Designing a minibinder against a DUF2591 protein from Pseudomonas abyssi

The binder covered a patch of beta strands and flanking loops on a DUF2591 domain-containing protein from Pseudomonas abyssi. This surface mixed hydrophobic side chains with small polar ones and was bordered by several acidic residues. All structures and binding effects described here were predicted by computer, and none was measured.

Target sequence: MSTIDIKTSELHGVALDWAVFCARYPGIQPTICVQDAREYQAREGATPILFPRSVTLTYQGAYGSRNHWSPSTDWAVCGPMIHACAIELSPGDGWQSDGGGCWGALMITDKAEANCSFVTADGETPQIAACRAFVAAKLGDTVSVPSELLS

Starting sequence of the 93-residue binder: RFVERDARLNDFKVRVLIDRRLDREQRRRVLRQVGRFLRKERREIRREDLDDRDVFERIVLRFPIDDFDFIAFIWIFADNQIRVIVYPRRRRR

Predicted structure:
Amino acid sequence: MSTIDIKTSELHGVALDWAVFCARYPGIQPTICVQDAREYQAREGATPILFPRSVTLTYQGAYGSRNHWSPSTDWAVCGPMIHACAIELSPGDGWQSDGGGCWGALMITDKAEANCSFVTADGETPQIAACRAFVAAKLGDTVSVPSELLS
Amino acid sequence: RFVERDARLNDFKVRVLIDRRLDREQRRRVLRQVGRFLRKERREIRREDLDDRDVFERIVLRFPIDDFDFIAFIWIFADNQIRVIVYPRRRRR
Repeated sequence: MSTIDIKTSELHGVALDWAVFCARYPGIQPTICVQDAREYQAREGATPILFPRSVTLTYQGAYGSRNHWSPSTDWAVCGPMIHACAIELSPGDGWQSDGGGCWGALMITDKAEANCSFVTADGETPQIAACRAFVAAKLGDTVSVPSELLS
Repeated sequence: RFVERDARLNDFKVRVLIDRRLDREQRRRVLRQVGRFLRKERREIRREDLDDRDVFERIVLRFPIDDFDFIAFIWIFADNQIRVIVYPRRRRR
């Protein structure tokens, strides 16, 4: 499995989700489900339908269910992490964005093994900011991610 | 005399020196207040365009359990480093 080093502050999408999982569950990894881009033509001469490449992450739940893992876009996955880590969220200097707003996250890392005493992160959404802060707190400012998570 | 902690403010590396007299819970509260202040002020630092001058800021941190105020002194350096020193100051009555 080939990996690429990425700054935690630049993680997004499935790569960010993967990093959050690895930070939350040391020693295990989620299942990477890749569907390659393909064309489908219903008949000769028809306009082809394009199915873009997609990547999703799943894991086996406590009772054997197969669950999707998408904390950077799904409040239901992200919320428990925010609560457990007491992650503080605020609209940041969103004035630099075109009205979408920039969110900030603050997490205290005062455990003995922590690499820093607090981290902050920015994101386009509260979930992205929270996920980046969590990853920075647990894994640092650079993360190695499988290259297949990058498009 | 100080407990040293490394922290991150986005792309800035922050060194926090905290007086050893603070226990673990007081240290957590100090770090949270420092983090809140630096996050809020980060945009001002960038707008002012850091030159050779240090930016000095003083924050009074009040702990409701103790009679001490704590003062945070903040230095910002041109190489994206921030140094924070937190030490006690007796509260005047």

In the starting model, the binder's first strand formed backbone hydrogen bonds with target Ser117, Phe118 and Thr120. Its first helix lay alongside, offering arginines to target Glu88, Asp110 and Asp122. Every substitution below was made in the binder, on the best design so far.

1. L31Q and R32T changed neighbors in the helix. Leu31 had rested against target Ser117 and Phe118, while Arg32 had formed a salt bridge with target Glu88 and touched Leu106 and Ile108. The pair was predicted to be deleterious and was dropped. The binder could not be placed reliably, perhaps because it had lost hydrophobic cover, a charge pair, or both.

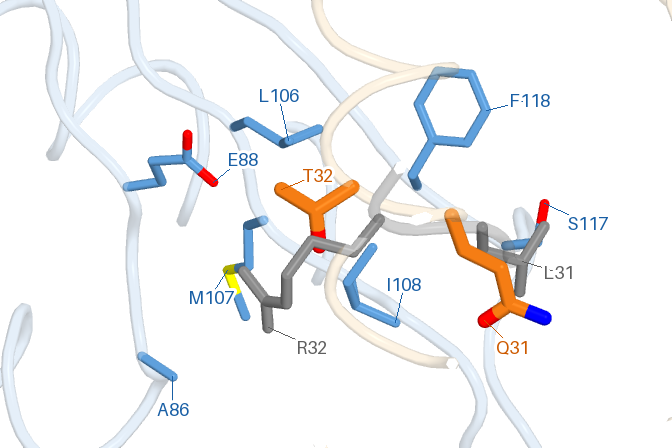
L31Q and R32T laid onto the earlier pose near target Glu88, Leu106 and Phe118, with old side chains gray, new ones orange and target residues blue. Each close-up shows one of several predicted models, with close polar atoms joined by dashes; the text counts only contacts that most of the models share.

2. D6A came with R47H. Asp6 had hydrogen-bonded through its backbone to target Ser117, and Arg47, in a loop, had no lasting target contact. Computed binding went down, so the starting design stayed. The binding mode became uncertain, which the contacts did not explain, since alanine can make the same backbone bonds.

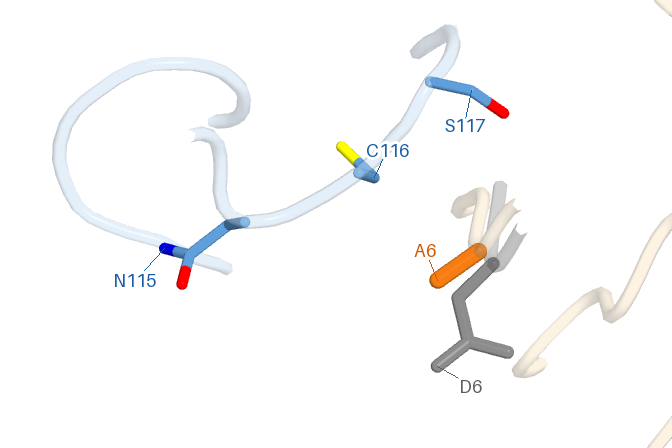
D6A beside target Asn115, Cys116 and Ser117.

3. V16H altered a valine in the second strand that had only grazed target Ser117 and Phe118. This design was inferior by the score and was set aside. No dependable complex emerged. A larger, polar ring may have disturbed the binder's own packing.

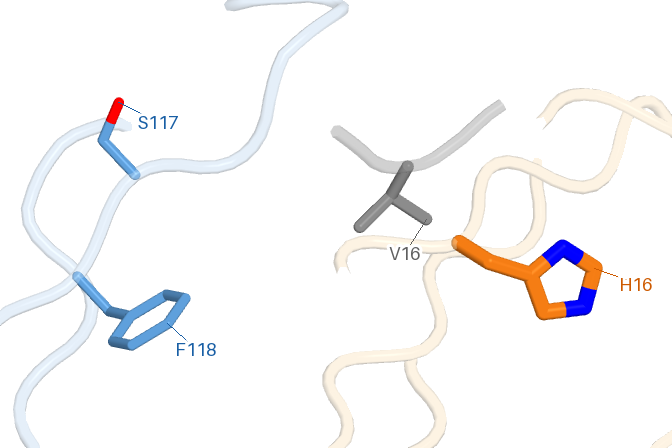
V16H near target Ser117 and Phe118.

4. R39L replaced a helix arginine that had hydrogen-bonded to target Ser90 and leaned on Gly104. It was predicted to stabilize the complex greatly, and this became the best design so far. Leucine settled against target Gly104, Ala105 and Thr120, and binder Leu38 gained contact with target Phe118, although binder Arg24 lost its salt bridge to target Asp110. Such small target residues probably left a surface better covered by a compact hydrophobic group than by a long charged one.

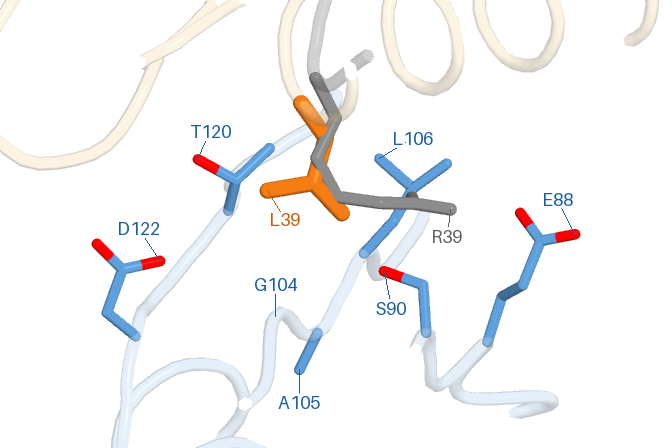
R39L among target Ser90, Gly104, Ala105 and Thr120.

5. R5Y and A7L both fell in the first strand. Arg5 had hydrogen-bonded to the backbone of target Ala114 and Cys116 and touched Asn115, while Ala7 had sat against target Phe118. Computed binding fell sharply, and both were discarded. The model gave no trustworthy arrangement. Leucine may have been too large beside Phe118, but the tyrosine could also have been responsible.

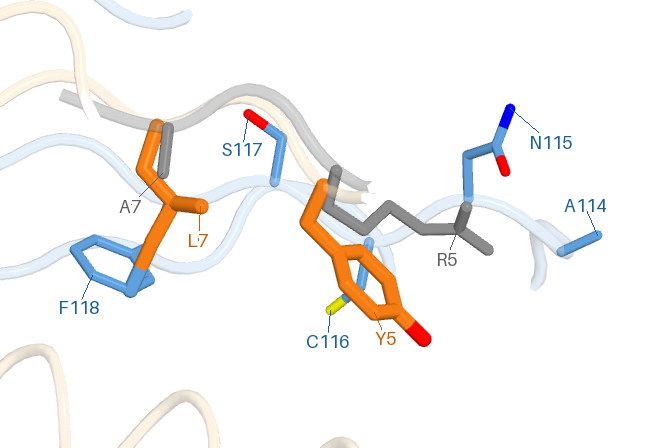
R5Y and A7L along target residues Ala114 to Phe118.

6. A7S revisited the alanine against target Phe118, together with R36L, which replaced a helix arginine salt-bridged to target Glu88. The combination was predicted to be neutral and was not kept. Ser7 still touched Phe118 and added a hydrogen bond to its backbone, while Leu36 touched Glu88 without the charge pair. That salt bridge seemed dispensable, unless the serine compensated for it.

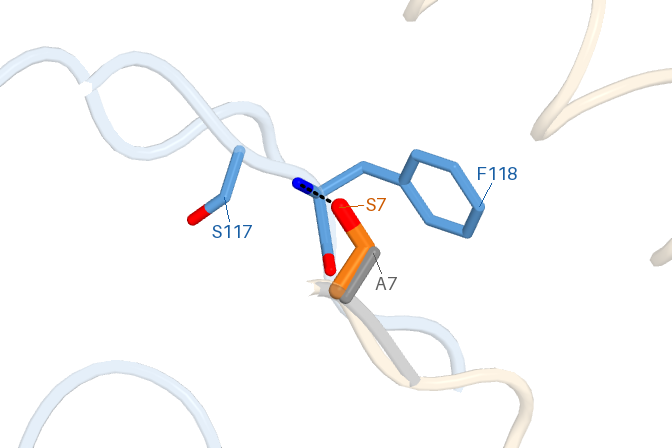
A7S beside target Ser117 and Phe118.

7. N10A shortened a loop asparagine that had hydrogen-bonded to target Thr120, Asp122 and the backbone of Ala121. It was predicted to destabilize the complex and was rejected. Alanine merely brushed Thr120. The asparagine's amide, which can both donate and accept hydrogen bonds, probably helped fasten this end of the strand.

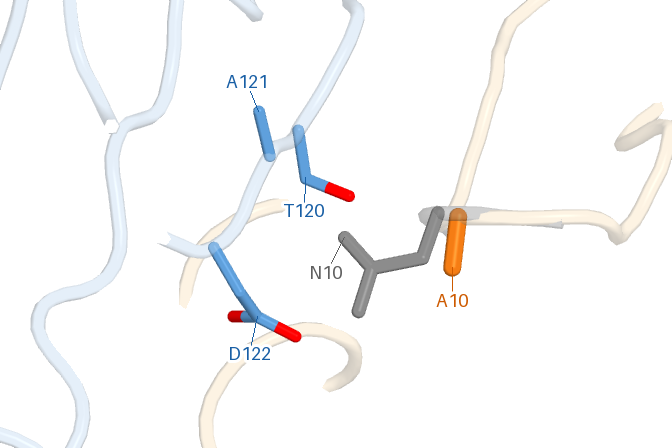
N10A near target Thr120, Ala121 and Asp122.

8. L9I exchanged the strand leucine lying against target Thr120 for its isomer. By the score this design was far inferior, so leucine stayed. Isoleucine hardly reached Thr120, and binder Asn10 lost its hydrogen bonds to that residue. Branching right next to the backbone may have been the wrong shape for this spot.

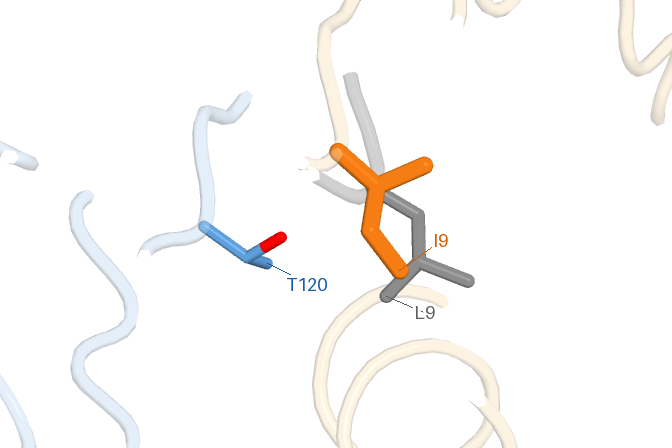
L9I beside target Thr120.

9. L39Q put a polar side chain of similar size where leucine had covered target Gly104, Ala105 and Thr120. Computed binding went down, and leucine was retained. Glutamine lost the Ala105 contact but hydrogen-bonded to target Thr120, Asp122 and the backbone of Ala121, while binder Asn10 lost bonds in the same area. As with arginine, polar contacts apparently could not match hydrophobic cover here.

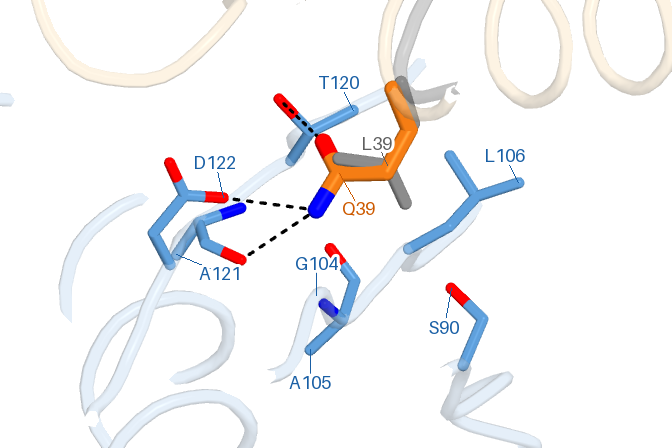
L39Q among target Gly104, Ala105, Thr120 and Asp122.

10. G35Y added an aromatic ring at a helix glycine that had been in faint contact with target Leu106, Phe118 and Thr120. The substitution was predicted to be strongly deleterious and went no further. The binder no longer had a well-defined position. Most likely the helix passed too close to the target to leave room for tyrosine.

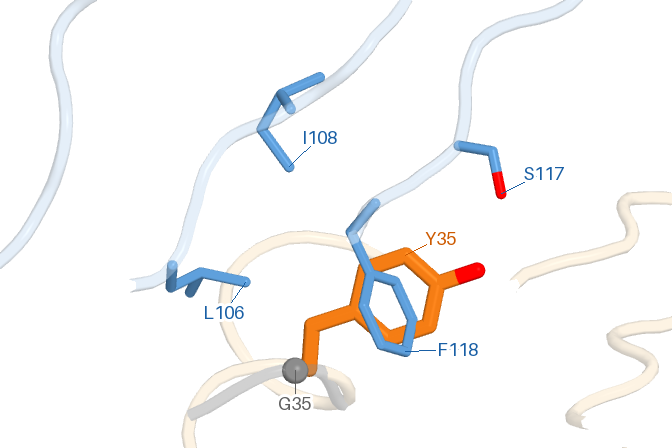
G35Y laid onto the earlier pose near target Leu106, Ile108 and Phe118.

11. L9H returned to the leucine against target Thr120. It was predicted to be beneficial and was carried forward with R39L. Histidine hydrogen-bonded to Thr120, and binder Asn10 traded several of its bonds for a backbone-to-backbone one with that threonine. Either the polarity or the flat shape of the ring could have suited the site.

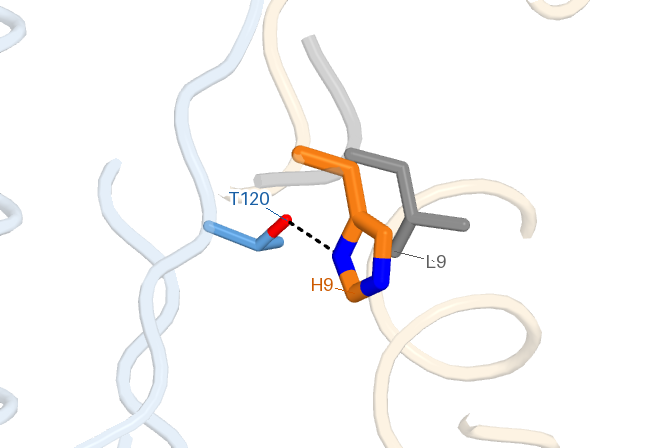
L9H beside target Thr120.

12. R5L was paired with D11E. Arg5 had contacted target Ala114, Asn115 and Cys116, and loop residue Asp11 had hydrogen-bonded to target Ser9, close to the like-charged Glu10. Computed binding was essentially unchanged, and neither was adopted. Leu5 kept only the Asn115 contact, and Glu11 scarcely met Ser9. The lost hydrogen bonds probably contributed little, though opposing effects could have canceled.

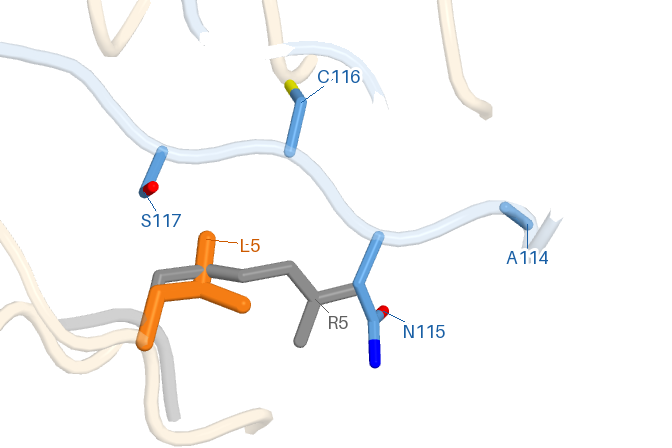
R5L near target Ala114, Asn115 and Cys116.

13. R24Y replaced a helix arginine that by then formed a salt bridge with target Glu113. The design was level by the score, so arginine remained. Tyrosine hydrogen-bonded to target Asp110 and lay against Cys116, apparently an even exchange.

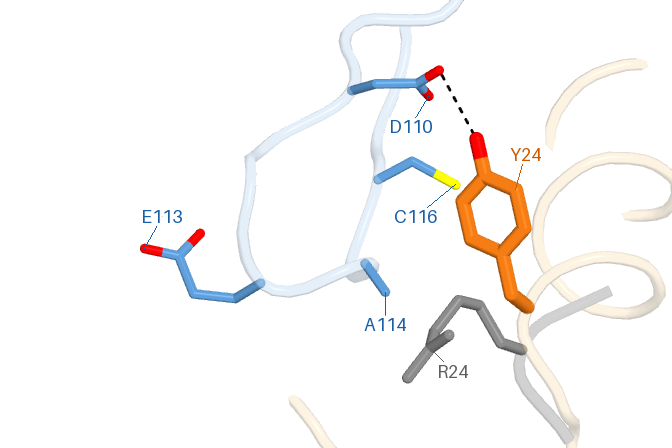
R24Y near target Asp110, Glu113 and Cys116.

14. H9F swapped the histidine hydrogen-bonded to target Thr120 for a nonpolar ring. It was predicted to be neutral, and histidine stayed. Phenylalanine rested on Thr120 without that bond, while binder Arg43 and Arg46 gained salt bridges to target Asp98 and Asp122, respectively. Considering leucine and isoleucine too, a flat ring seemed to matter more here than a hydrogen bond.

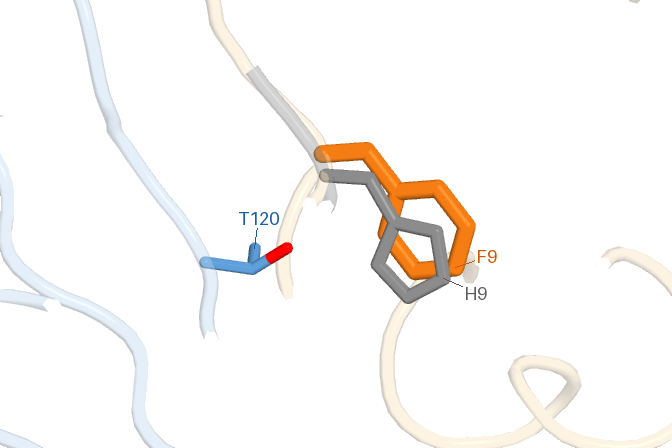
H9F beside target Thr120.

15. R5L was combined with L31M. Arg5 had bonded to the backbone of target Ala114 and Cys116 and touched Asn115, and Leu31 had covered target Cys116, Ser117 and Phe118. Computed binding went up, and both were kept. Leu5 touched Asn115, Met31 held leucine's partners, and binder Arg24 and Arg27 gained contacts at target Ala114, with Arg27 also bonding to Asn115. Flexible methionine may have let the helix settle more comfortably. R5L had been neutral alongside D11E, which hints at a role for L31M, but neither was tested alone.

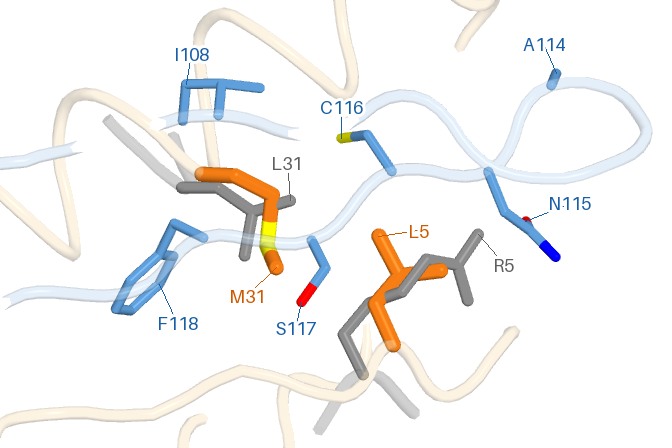
R5L and L31M near target Asn115, Cys116, Ser117 and Phe118.

The best design overall carried R5L, L9H, L31M and R39L. It was predicted to bind far better than the start, with a confidently modelled interface.

Final sequence: RFVELDARHNDFKVRVLIDRRLDREQRRRVMRQVGRFLLKERREIRREDLDDRDVFERIVLRFPIDDFDFIAFIWIFADNQIRVIVYPRRRRR

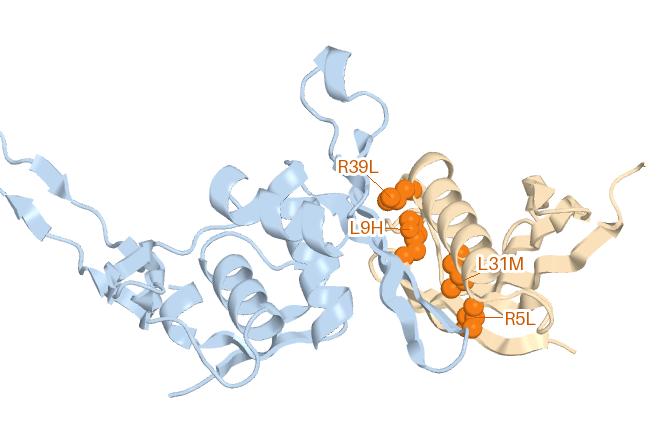
The final complex, with the target pale blue, the binder pale orange and side chains that differ from the start shown as orange spheres.

The predictions favored a binder that paired a strand with target residues Ser117 to Thr120 and laid a helix closely beside it. In the helix, the clearest preference was for leucine over arginine or glutamine at position 39, covering target Gly104, Ala105 and Thr120. Methionine or leucine at binder position 31 joined Val34 and Leu38 around target Phe118. Along the strand, the predictions favored histidine or phenylalanine at position 9 against target Thr120, followed by Asn10 bonding to target Thr120 and Asp122. Alanine or serine fitted at binder position 7.

Binder arginines still paired with the target's acidic border, but the salt bridges from positions 24 and 36 appeared replaceable, and leucine could stand in for Arg5. The predictions argued against isoleucine at binder position 9, alanine at 10, histidine at 16 and a bulky ring at 35. Enlarging Ala7 to leucine and making position 31 polar also looked risky, although each was tried only alongside another substitution.